# Fitting a nanobody to an IrrE N-terminal-like domain

How does a binder cover greasy side chains without stranding the polar groups between them? That is the problem posed by this largely helical site on an IrrE N-terminal-like domain-containing protein from Bacillales. Aromatic and aliphatic residues offer surfaces to bury, while their charged and polar neighbours need partners or access to water.

Target sequence: MKLSYTPTPLETWISHFYKQLGIKTPEELDEHRIARSLGIHLFYKEIPSMAYEFGRFKSITIDKRLPSLVQREHFYHELCHILRHSGRQLMMPAAFRELQEWDARNFTRYAALPLHMLKNYDYKQPEILDILSEQFKVTPELCSDRLLRIKSKLSCNPIRFIS

Starting nanobody (VHH): QVQLQESGGGLVQAGGSLRLSCAASGSSVFPNGVGWYRQAPGKQRELVAHSFDDEDITYADSVKGRFTISRDNAKNTVYLQMNSLKPEDTAVYYCNAADLENIIGIEMYWGQGTQVTVSS

The predicted pose of the binder on its target:
Amino acid sequence: MKLSYTPTPLETWISHFYKQLGIKTPEELDEHRIARSLGIHLFYKEIPSMAYEFGRFKSITIDKRLPSLVQREHFYHELCHILRHSGRQLMMPAAFRELQEWDARNFTRYAALPLHMLKNYDYKQPEILDILSEQFKVTPELCSDRLLRIKSKLSCNPIRFIS
Amino acid sequence: QVQLQESGGGLVQAGGSLRLSCAASGSSVFPNGVGWYRQAPGKQRELVAHSFDDEDITYADSVKGRFTISRDNAKNTVYLQMNSLKPEDTAVYYCNAADLENIIGIEMYWGQGTQVTVSS
């Protein structure tokens, strides 16, 4: 796929965020490195994944019962809660909690498969999803979802709403 | 800068049906998240139905099986089909749009609301 895709503001921000941390390649997408750079305590436990914040203390707990590729997706999901939802989750009416979870799913697609790392693949090959999954250490399902949403935007008229 | 206008509210007998519409206008982007909330007198605003990219749909338990959210992207319009209406569905219904691509966080837009009154 030759990308004539225009990044969203959030995608652009994520690429800038990674470049400031010196993260340029899929091999450098390391949750321990990211967490350390942000002052986030990272734990792996036999409990559901969660983000926690109290004062200046920030932590992400990843459910270690999950497959390793799913654990990586959970890291990005909880990272979104720290970066974008901190302090507002407890104050948010329950009716709006689903919006934060949708935001976290969207952020996970962008953060796990950052646009600046996607340009040098042959998207016509039949094994592309397995290649991306292996390179980025996330499930082929997430890779497929990311590519479908990029493809959908490429086919959109500039005045159409994105849905 | 999404501007939202609800329509389709009114008075209906219990067991009846209504279809609410929410038209979006303004600058060029209809946000990924659209939905309906309601507020009865003396109560907090509550979720009725919300749709994210047409694939992630959430309904309040009190309306599951009776209400259906849908979207017509060509008309920039979201709908709420309300069937088997009950007096407890009486409320002002508000359209909501949520922009999740904003770097500063979730940005929400609200309509002015449309009254639904269900008589017994």
């Amino acid at each position: 796929m030759k990308l004539s895709y225009t990044p969203t503001p959030l995608e652009t921000w994520i690429s800038h965020f990674y470049k400031q941390l010196g993260i340029k390649t899929p091999e450098e997408l390391d949750e321990h490195r990211i967490a350390r750079s942000l002052g986030i305590h990272l734990f792996y436990k036999e409990i559901p994944s969660m983000a926690y914040e109290f004062g200046r203390f920030k932590s992400i707990t990843i459910d270690k019962r999950l497959p390793s590729l799913v654990q990586r997706e959970h890291f990005y999901h909880e990272l979104c809660h720290i970066l974008r939802h901190s302090g507002r989750q407890l104050m948010m009416p329950a009716a709006f909690r689903e919006l934060q979870e949708w935001d976290a799913r969207n952020f996970t697609r962008y953060a796990a498969l950052p646009l600046h790392m996607l340009k040098n693949y042959d998207y016509k090959q039949p094994e592309i999803l397995d290649i991306l999954s292996e390179q980025f250490k996330v499930t082929p399902e997430l890779c497929s979802d990311r590519l479908l949403r990029i493809k959908s935007k490429l086919s959109c008229n500039p005045i159409r709403f994105i849905s | 800068q999404v501007q939202l206008q609800e329509s389709g509210g009114g008075l209906v007998q219990a067991g009846g049906s209504l279809r609410l519409s929410c038209a979006a206008s303004g600058s060029s982007v209809f946000p990924n998240g659209v939905g309906w909330y309601r507020q009865a007198p003396g109560k907090q605003r509550e979720l009725v139905a919300h749709s994210f990219d047409d694939e992630d749909i959430t309904y309040a338990d009190s309306v599951k099986g009776r209400f259906t959210i849908s979207r017509d992207n060509a008309k920039n319009t979201v709908y709420l089909q309300m069937n088997s209406l009950k007096p407890e569905d009486t409320a002002v219904y508000y359209c909501n749009a949520a922009d999740l691509e904003n770097i500063i966080g979730i940005e929400m837009y609200w309509g002015q609301g449309t009254q639904v009154t269900v008589s017994s």

Every structure and every verdict on binding here is a prediction from a modelled interface, not a measurement. Numbering is sequential along each chain and follows no antibody scheme.

At the outset, the binder's CDR2 loop faces target Glu98, Leu99, Trp102 and Arg149. Its CDR3 loop reaches from target Phe96 and Leu99, past Arg84, to the stretch from Thr8 to Trp13. Framework residues Tyr37 and Trp110 also rest on target Phe96. Each step edits the parent, meaning the best binder so far.

## Step 1. D53N + L100M

With D53N + L100M in place, predicted binding is about the same as for the parent, which is retained.

In CDR2, neutral Asn53 gives up the salt bridge that aspartate makes with target Arg149. In CDR3, Met100 keeps leucine's backbone hydrogen bond to target Arg84 and its packing on Trp102 and Asp103, and also reaches Leu99. Binder Thr58 leaves target Glu98. Gains and losses may cancel, or each may be small.

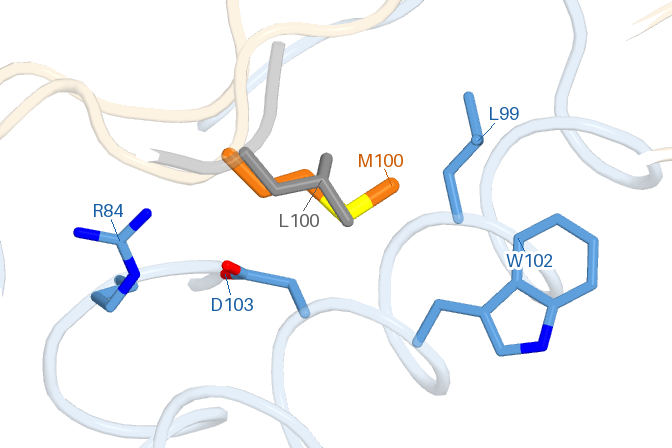
L100M near target Arg84, Leu99, Trp102 and Asp103, with the old side chain gray, the new one orange and target residues blue. These views use one predicted model apiece and draw its polar contacts as dashes; the description keeps to bonds found in a majority of the models.

## Step 2. G105T

Carrying G105T, the modelled complex appears far less stable than the parent, and the edit is dropped.

Gly105 in CDR3 only grazes target Arg84, yet with threonine the binder has no reliable placement. Glycine allows backbone angles and close approaches that a β-branched residue resists, so loop shape may be the issue.

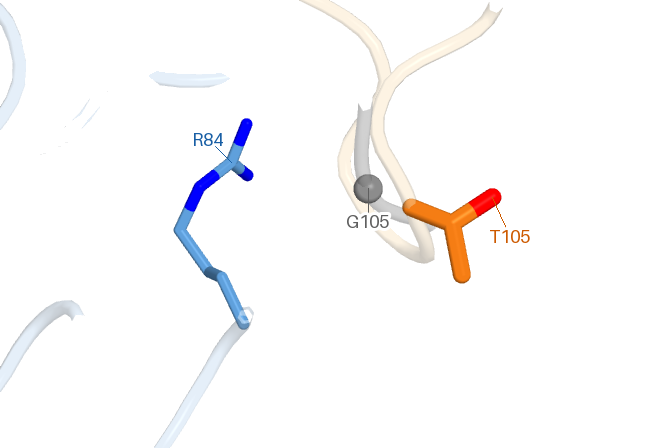
G105T beside target Arg84.

## Step 3. I104F

If I104F is made, the binder is expected to bind better. This design becomes the parent.

Ile104 in CDR3 brushes target Arg88, whereas Phe104 has no persistent target partner. Framework Asn76 also loses contact with target Phe161. The contacts do not explain the gain.

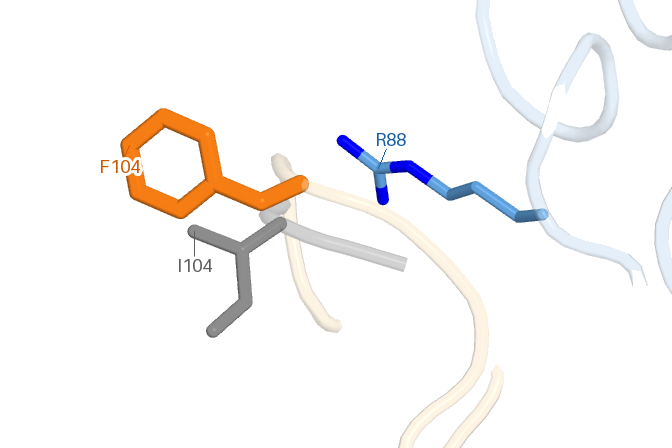
I104F with target Arg88.

## Step 4. A98L + I106V

Following A98L + I106V, the binder is predicted to bind much more weakly, so the parent stands.

Both positions are in CDR3. Ala98 sits at the edge of target Leu99, and Ile106 lies against target Leu99, Gln100 and Asp103. The variant has no dependable binding geometry. Leucine may crowd its position, or valine may leave a gap; the pair cannot tell us which.

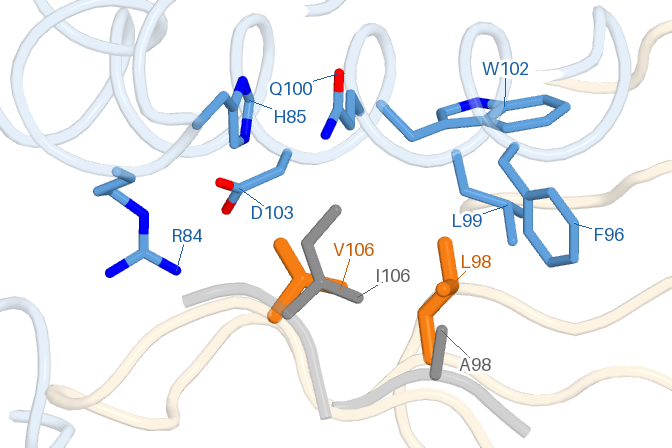
A98L + I106V near target Phe96, Leu99, Gln100 and Asp103.

## Step 5. F52L + D56Y

The binder bearing F52L + D56Y engages the target less tightly than the parent in the model, and is set aside.

In CDR2, Leu52 still meets target Trp102, as phenylalanine does. Tyr56 trades aspartate's salt bridge to target Arg149 for packing on Trp102 and Arg149 and a hydrogen bond to Asp145. Binder Ala98 also settles against target Leu99. These additions apparently fail to repay the loss of a ring, a charge, or both.

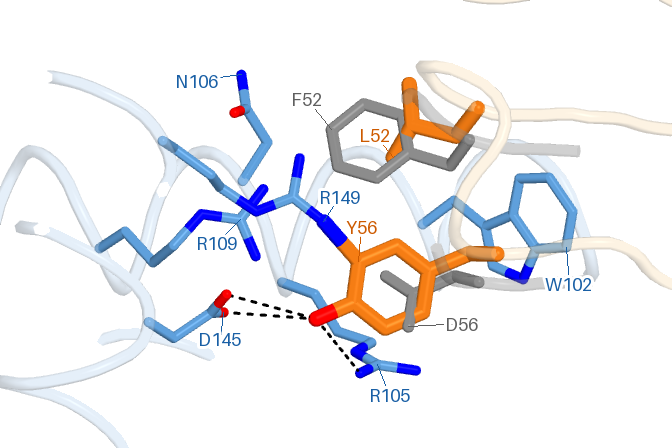
F52L + D56Y with target Trp102, Asp145 and Arg149.

## Step 6. F104R + I106N

The change is F104R + I106N, and the predicted hold on the target is far looser. Neither edit is kept.

The model cannot place this binder with confidence. Asn106 puts a polar amide where isoleucine covers target Leu99, Gln100 and Asp103, a plausible cost. Arg104 also adds charge to CDR3 where phenylalanine has no lasting contact, so the cause remains open.

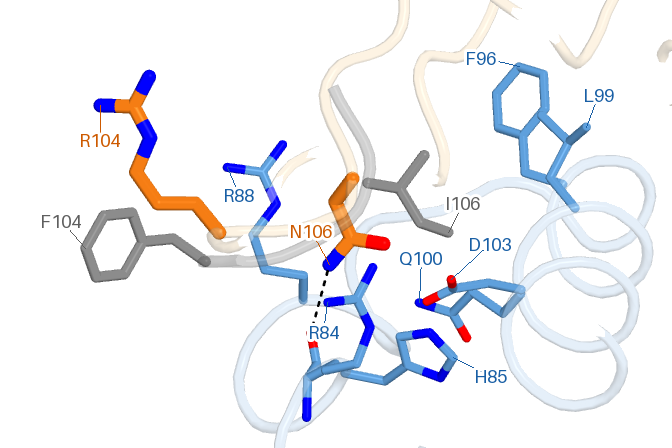
F104R + I106N near target Arg88, Leu99, Gln100 and Asp103.

## Step 7. H50Y + T58S

With H50Y + T58S in place, computed binding is stronger than for the parent. Both CDR2 edits are carried forward.

His50 touches target Leu99 and Trp102, while Tyr50 rests on Leu99 alone. Thr58 lies on target Trp102, while the smaller Ser58 just skims Glu98. The binder shifts: its Asp56 gains a hydrogen bond to target Trp102, its Glu101 meets target Pro9, and its Leu100 leaves target Asp103. The benefit may come from this reseating, and neither edit can claim it alone.

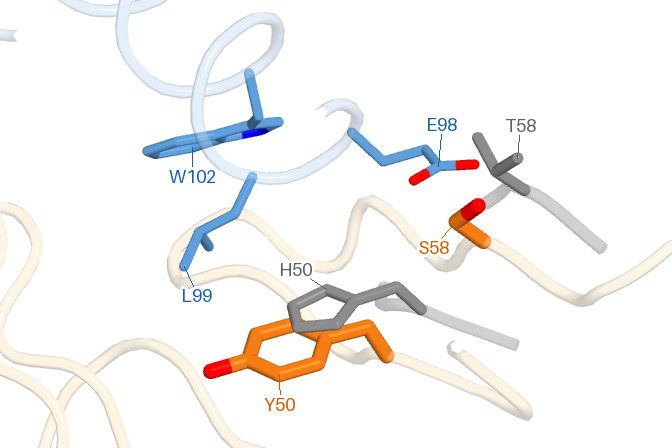
H50Y + T58S beside target Glu98, Leu99 and Trp102.

## Step 8. E101D

Carrying E101D, the predicted complex appears much less stable than the parent, which stays.

Glu101 in CDR3 hydrogen-bonds to target Thr8, Asn106 and Tyr110, packs on Thr8, Pro9 and Tyr110, and makes a backbone-to-backbone hydrogen bond with Leu10. Aspartate keeps only the Thr8 packing and the Tyr110 bond. The charge is unchanged, so the likely problem is reach: a side chain shorter by one methylene cannot serve all these partners.

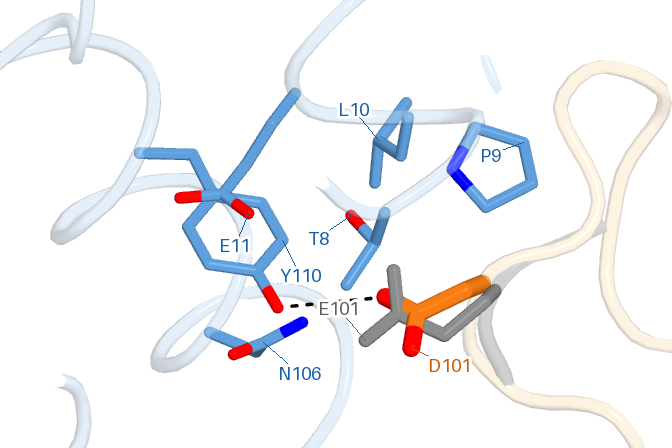
E101D among target Thr8, Pro9, Leu10, Asn106 and Tyr110.

## Step 9. E101F + I103M

If E101F + I103M is made, the binder is expected to bind worse. The pair is discarded.

Phe101 packs on target Thr8, Trp102 and Tyr110 and preserves the backbone link to Leu10, but its ring cannot replace glutamate's side-chain hydrogen bonds. Met103 covers target Pro9 and Trp13, like isoleucine, and adds a backbone bond to Arg84. The lost polar network is the likelier cause.

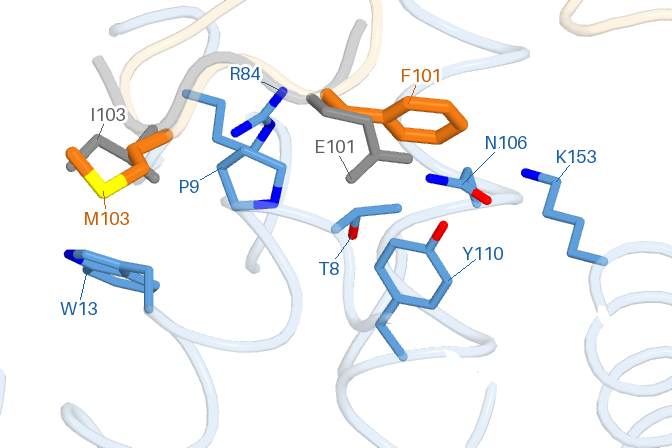
E101F + I103M near target Thr8, Pro9, Trp13, Arg84 and Tyr110.

## Step 10. G105A

Following G105A, the modelled binder binds more weakly, and glycine stays.

Ala105 grazes target Gln89 as well as Arg84, while binder Glu101 slips off target Pro9. Even a methyl group carries a cost, though less than threonine does in step 2. Both results suggest that this part of CDR3 needs glycine's small size or backbone freedom.

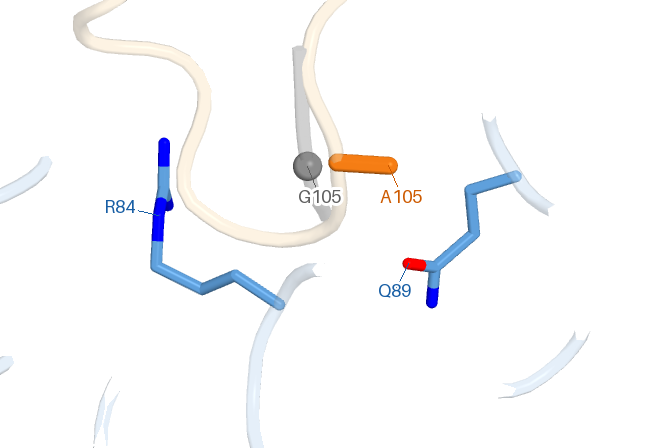
G105A beside target Arg84 and Gln89.

## Step 11. E101R + F104M

The binder bearing E101R + F104M is predicted to engage the target far less tightly than the parent, and is not kept.

Arg101 retains only a contact with target Pro9, and all of glutamate's hydrogen bonds disappear, including the backbone one. A long, positive donor probably suits this site poorly in place of an acceptor. Met104, like phenylalanine, finds no stable partner, and its share is unknown.

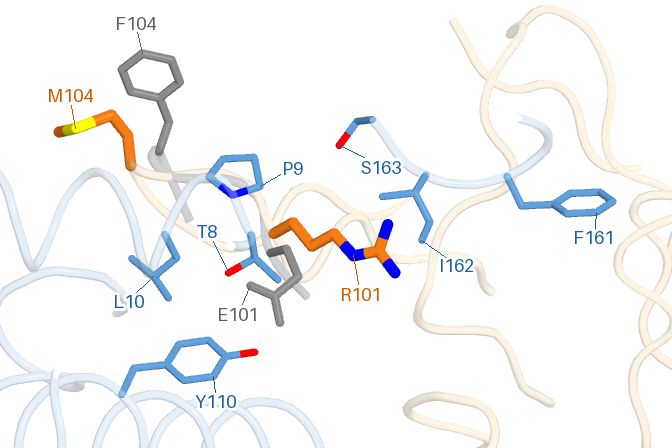
E101R + F104M near target Thr8, Pro9, Leu10 and Tyr110.

## Step 12. D56W

The change is D56W, and the computed hold on the target is looser. The parent is unchanged.

Asp56 packs against and hydrogen-bonds to target Trp102 while pairing with Arg149. Tryptophan lies on target Glu98 and Trp102 but makes neither polar link. Binder Glu55 picks up a salt bridge to Arg149 and binder Leu100 regains target Asp103, while binder Glu101 leaves target Pro9. As with tyrosine in step 5, aromatic surface seems a poor substitute for this carboxylate.

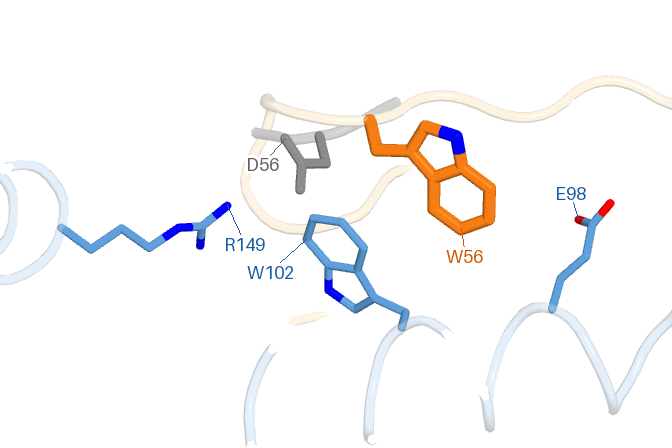
D56W with target Glu98, Trp102 and Arg149.

## Step 13. I103P

With I103P in place, predicted binding is stronger than for the parent, and this design takes over.

Pro103 covers the same target residues as isoleucine, Pro9 and Trp13, and binder Glu101 loses its Pro9 contact. No new contact accounts for the gain. Proline restricts the backbone, so it may hold CDR3 near its bound shape while still offering a nonpolar face.

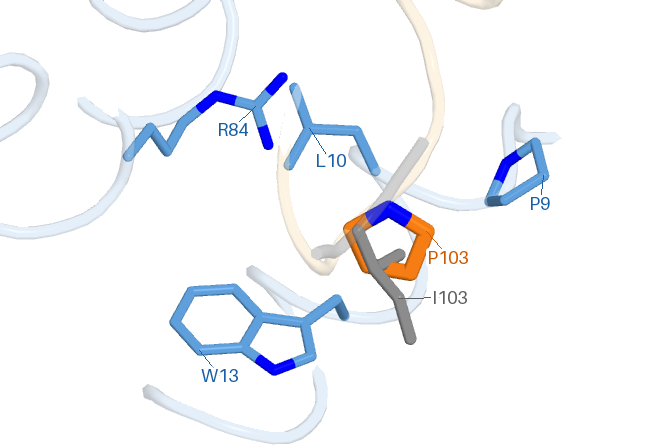
I103P against target Pro9 and Trp13.

## Step 14. D54R

Carrying D54R, the modelled complex appears about as stable as the parent, so Asp54 remains.

Either side chain at this CDR2 position makes only glancing contact with target Cys156. Tolerance of a charge reversal suggests a peripheral position facing mostly water.

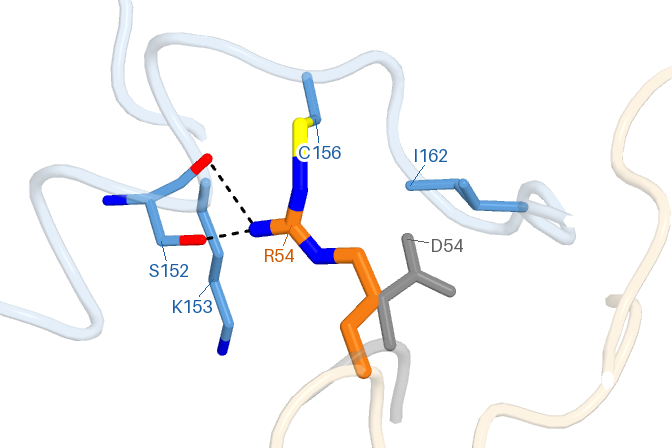
D54R near target Cys156.

## Step 15. L100F + M108L

If L100F + M108L is made, the binder is expected to bind better. Both CDR3 edits enter the parent.

Leu100 by now touches only target Trp102. Phe100 spans target Leu99, Trp102 and Asp103 and restores the backbone hydrogen bond to Arg84. Leu108 keeps methionine's contact with target Phe96 but gives up Leu99. Binder Asp53 gains packing on target Trp102, and binder Ile106 on target Gln100. The broad ring plausibly fills this surface better, although the edits are not tested separately.

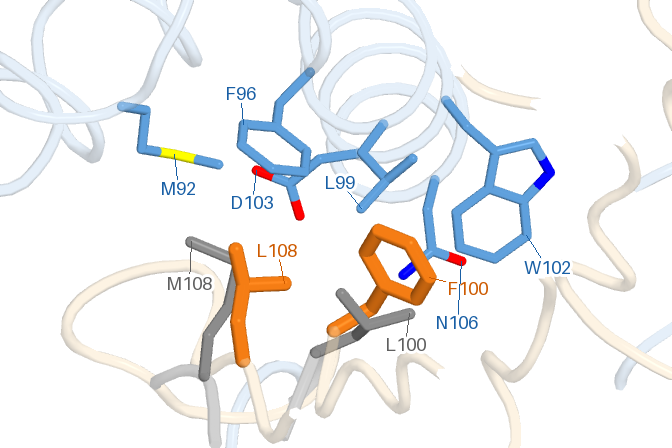
L100F + M108L with target Phe96, Leu99, Trp102 and Asp103.

## Step 16. Y50P + F52A

Following Y50P + F52A, the binder is predicted to bind far more weakly, and both edits are dropped.

Pro50 loses tyrosine's contact with target Leu99. Ala52 touches only target Trp102, where phenylalanine also covers Glu98 and Leu99. As the binder shifts, its Asp54 pairs with target Arg105 and its Ile57 meets Trp102. However, binder Asp53 loses target Trp102 and Arg149, and binder Asp56 loses its hydrogen bond to Trp102. Removing both rings seems to unseat CDR2.

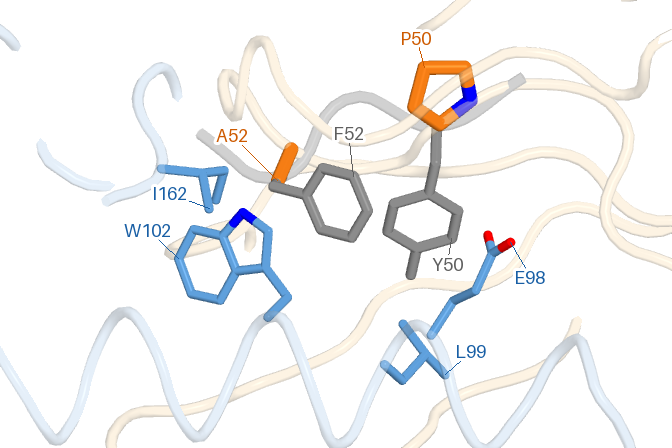
Y50P + F52A near target Glu98, Leu99 and Trp102.

## Step 17. F52L

The binder bearing F52L engages the target much less tightly than the parent in the model. Phe52 stays.

Leucine reaches target Trp102 but not Glu98 or Leu99. The binder moves, and its Asp56 no longer packs on Trp102. This isolates an edit from step 5, on a later parent, and suggests that the position needs the breadth of a ring as well as hydrophobicity.

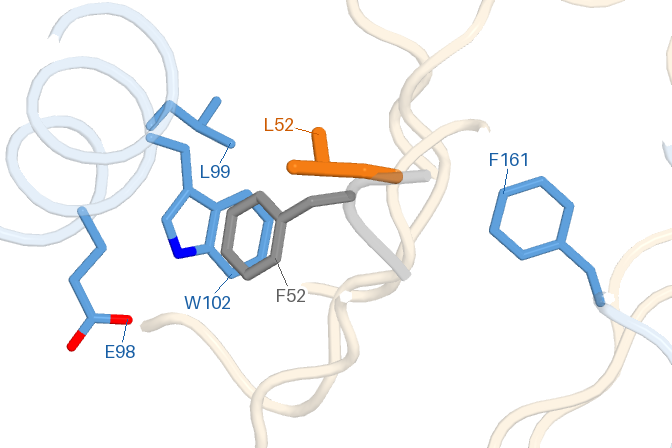
F52L beside target Glu98, Leu99 and Trp102.

## Step 18. F100W + E101S

The change is F100W + E101S, and the predicted hold on the target is looser. The parent is retained.

Trp100 reproduces phenylalanine's contacts. Ser101 touches target Thr8 and Pro9 and keeps the backbone link to Leu10, but loses the side-chain bonds to Thr8, Asn106 and Tyr110. Binder Ile106 gains packing on target His85 and a backbone bond to Gln89. Serine's short reach is the likelier cost, though tryptophan may contribute.

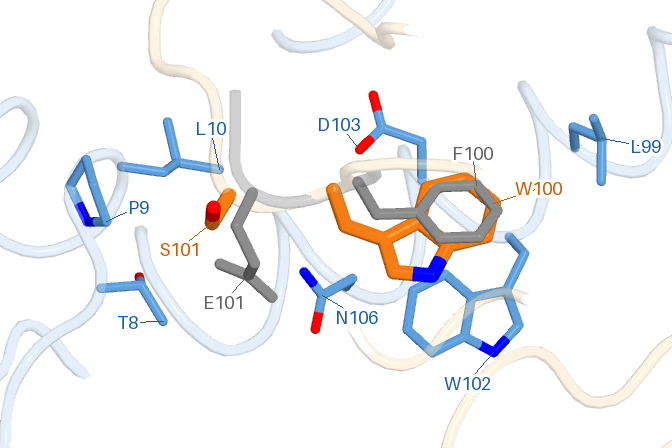
F100W + E101S among target Thr8, Leu10, Leu99, Trp102 and Asn106.

## The resulting design

The best design comes from step 15 and carries H50Y + T58S + L100F + I103P + I104F + M108L. It is predicted to bind far better than the starting nanobody, with a confidently modelled interface.

Final sequence: QVQLQESGGGLVQAGGSLRLSCAASGSSVFPNGVGWYRQAPGKQRELVAYSFDDEDISYADSVKGRFTISRDNAKNTVYLQMNSLKPEDTAVYYCNAADFENPFGIELYWGQGTQVTVSS

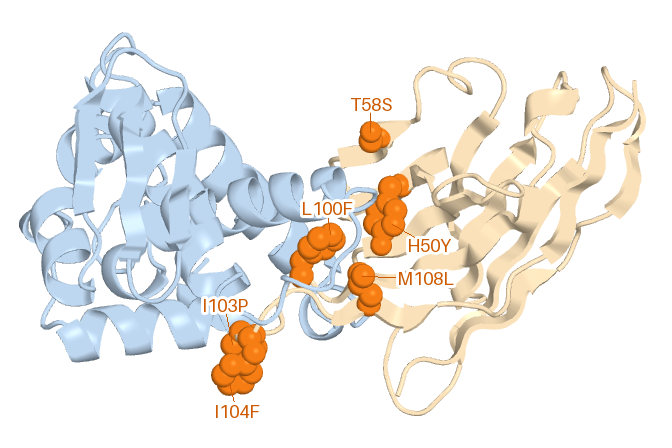
The whole final complex, with the target pale blue, the binder pale orange and side chains that differ from the start as orange spheres.

## What this target wants from a binder

The predictions favor aromatic cover for target Leu99 and Trp102, supplied by binder Tyr50, Phe52 and Phe100, with Ile106 alongside. Only Phe52 among these is tested alone. Binder Tyr37, Leu108 and Trp110 give nonpolar cover to target Phe96.

The favored polar partners are specific. Binder position 101 calls for glutamate, which reaches target Thr8, Asn106 and Tyr110 while its backbone pairs with Leu10. Position 56 suits aspartate, which links target Trp102 and Arg149. Binder Asp53 also pairs with Arg149 but seems more dispensable.

Within CDR3, the models prefer proline at 103 against target Pro9 and Trp13, glycine at 105, and phenylalanine at 104 for reasons the contacts leave unclear. They argue against replacing Glu101, adding a side chain at 105, shrinking Phe52 or trading Asp56 for an aromatic ring. Smaller or polar replacements for Ile106 also look risky, though that evidence comes only from paired edits.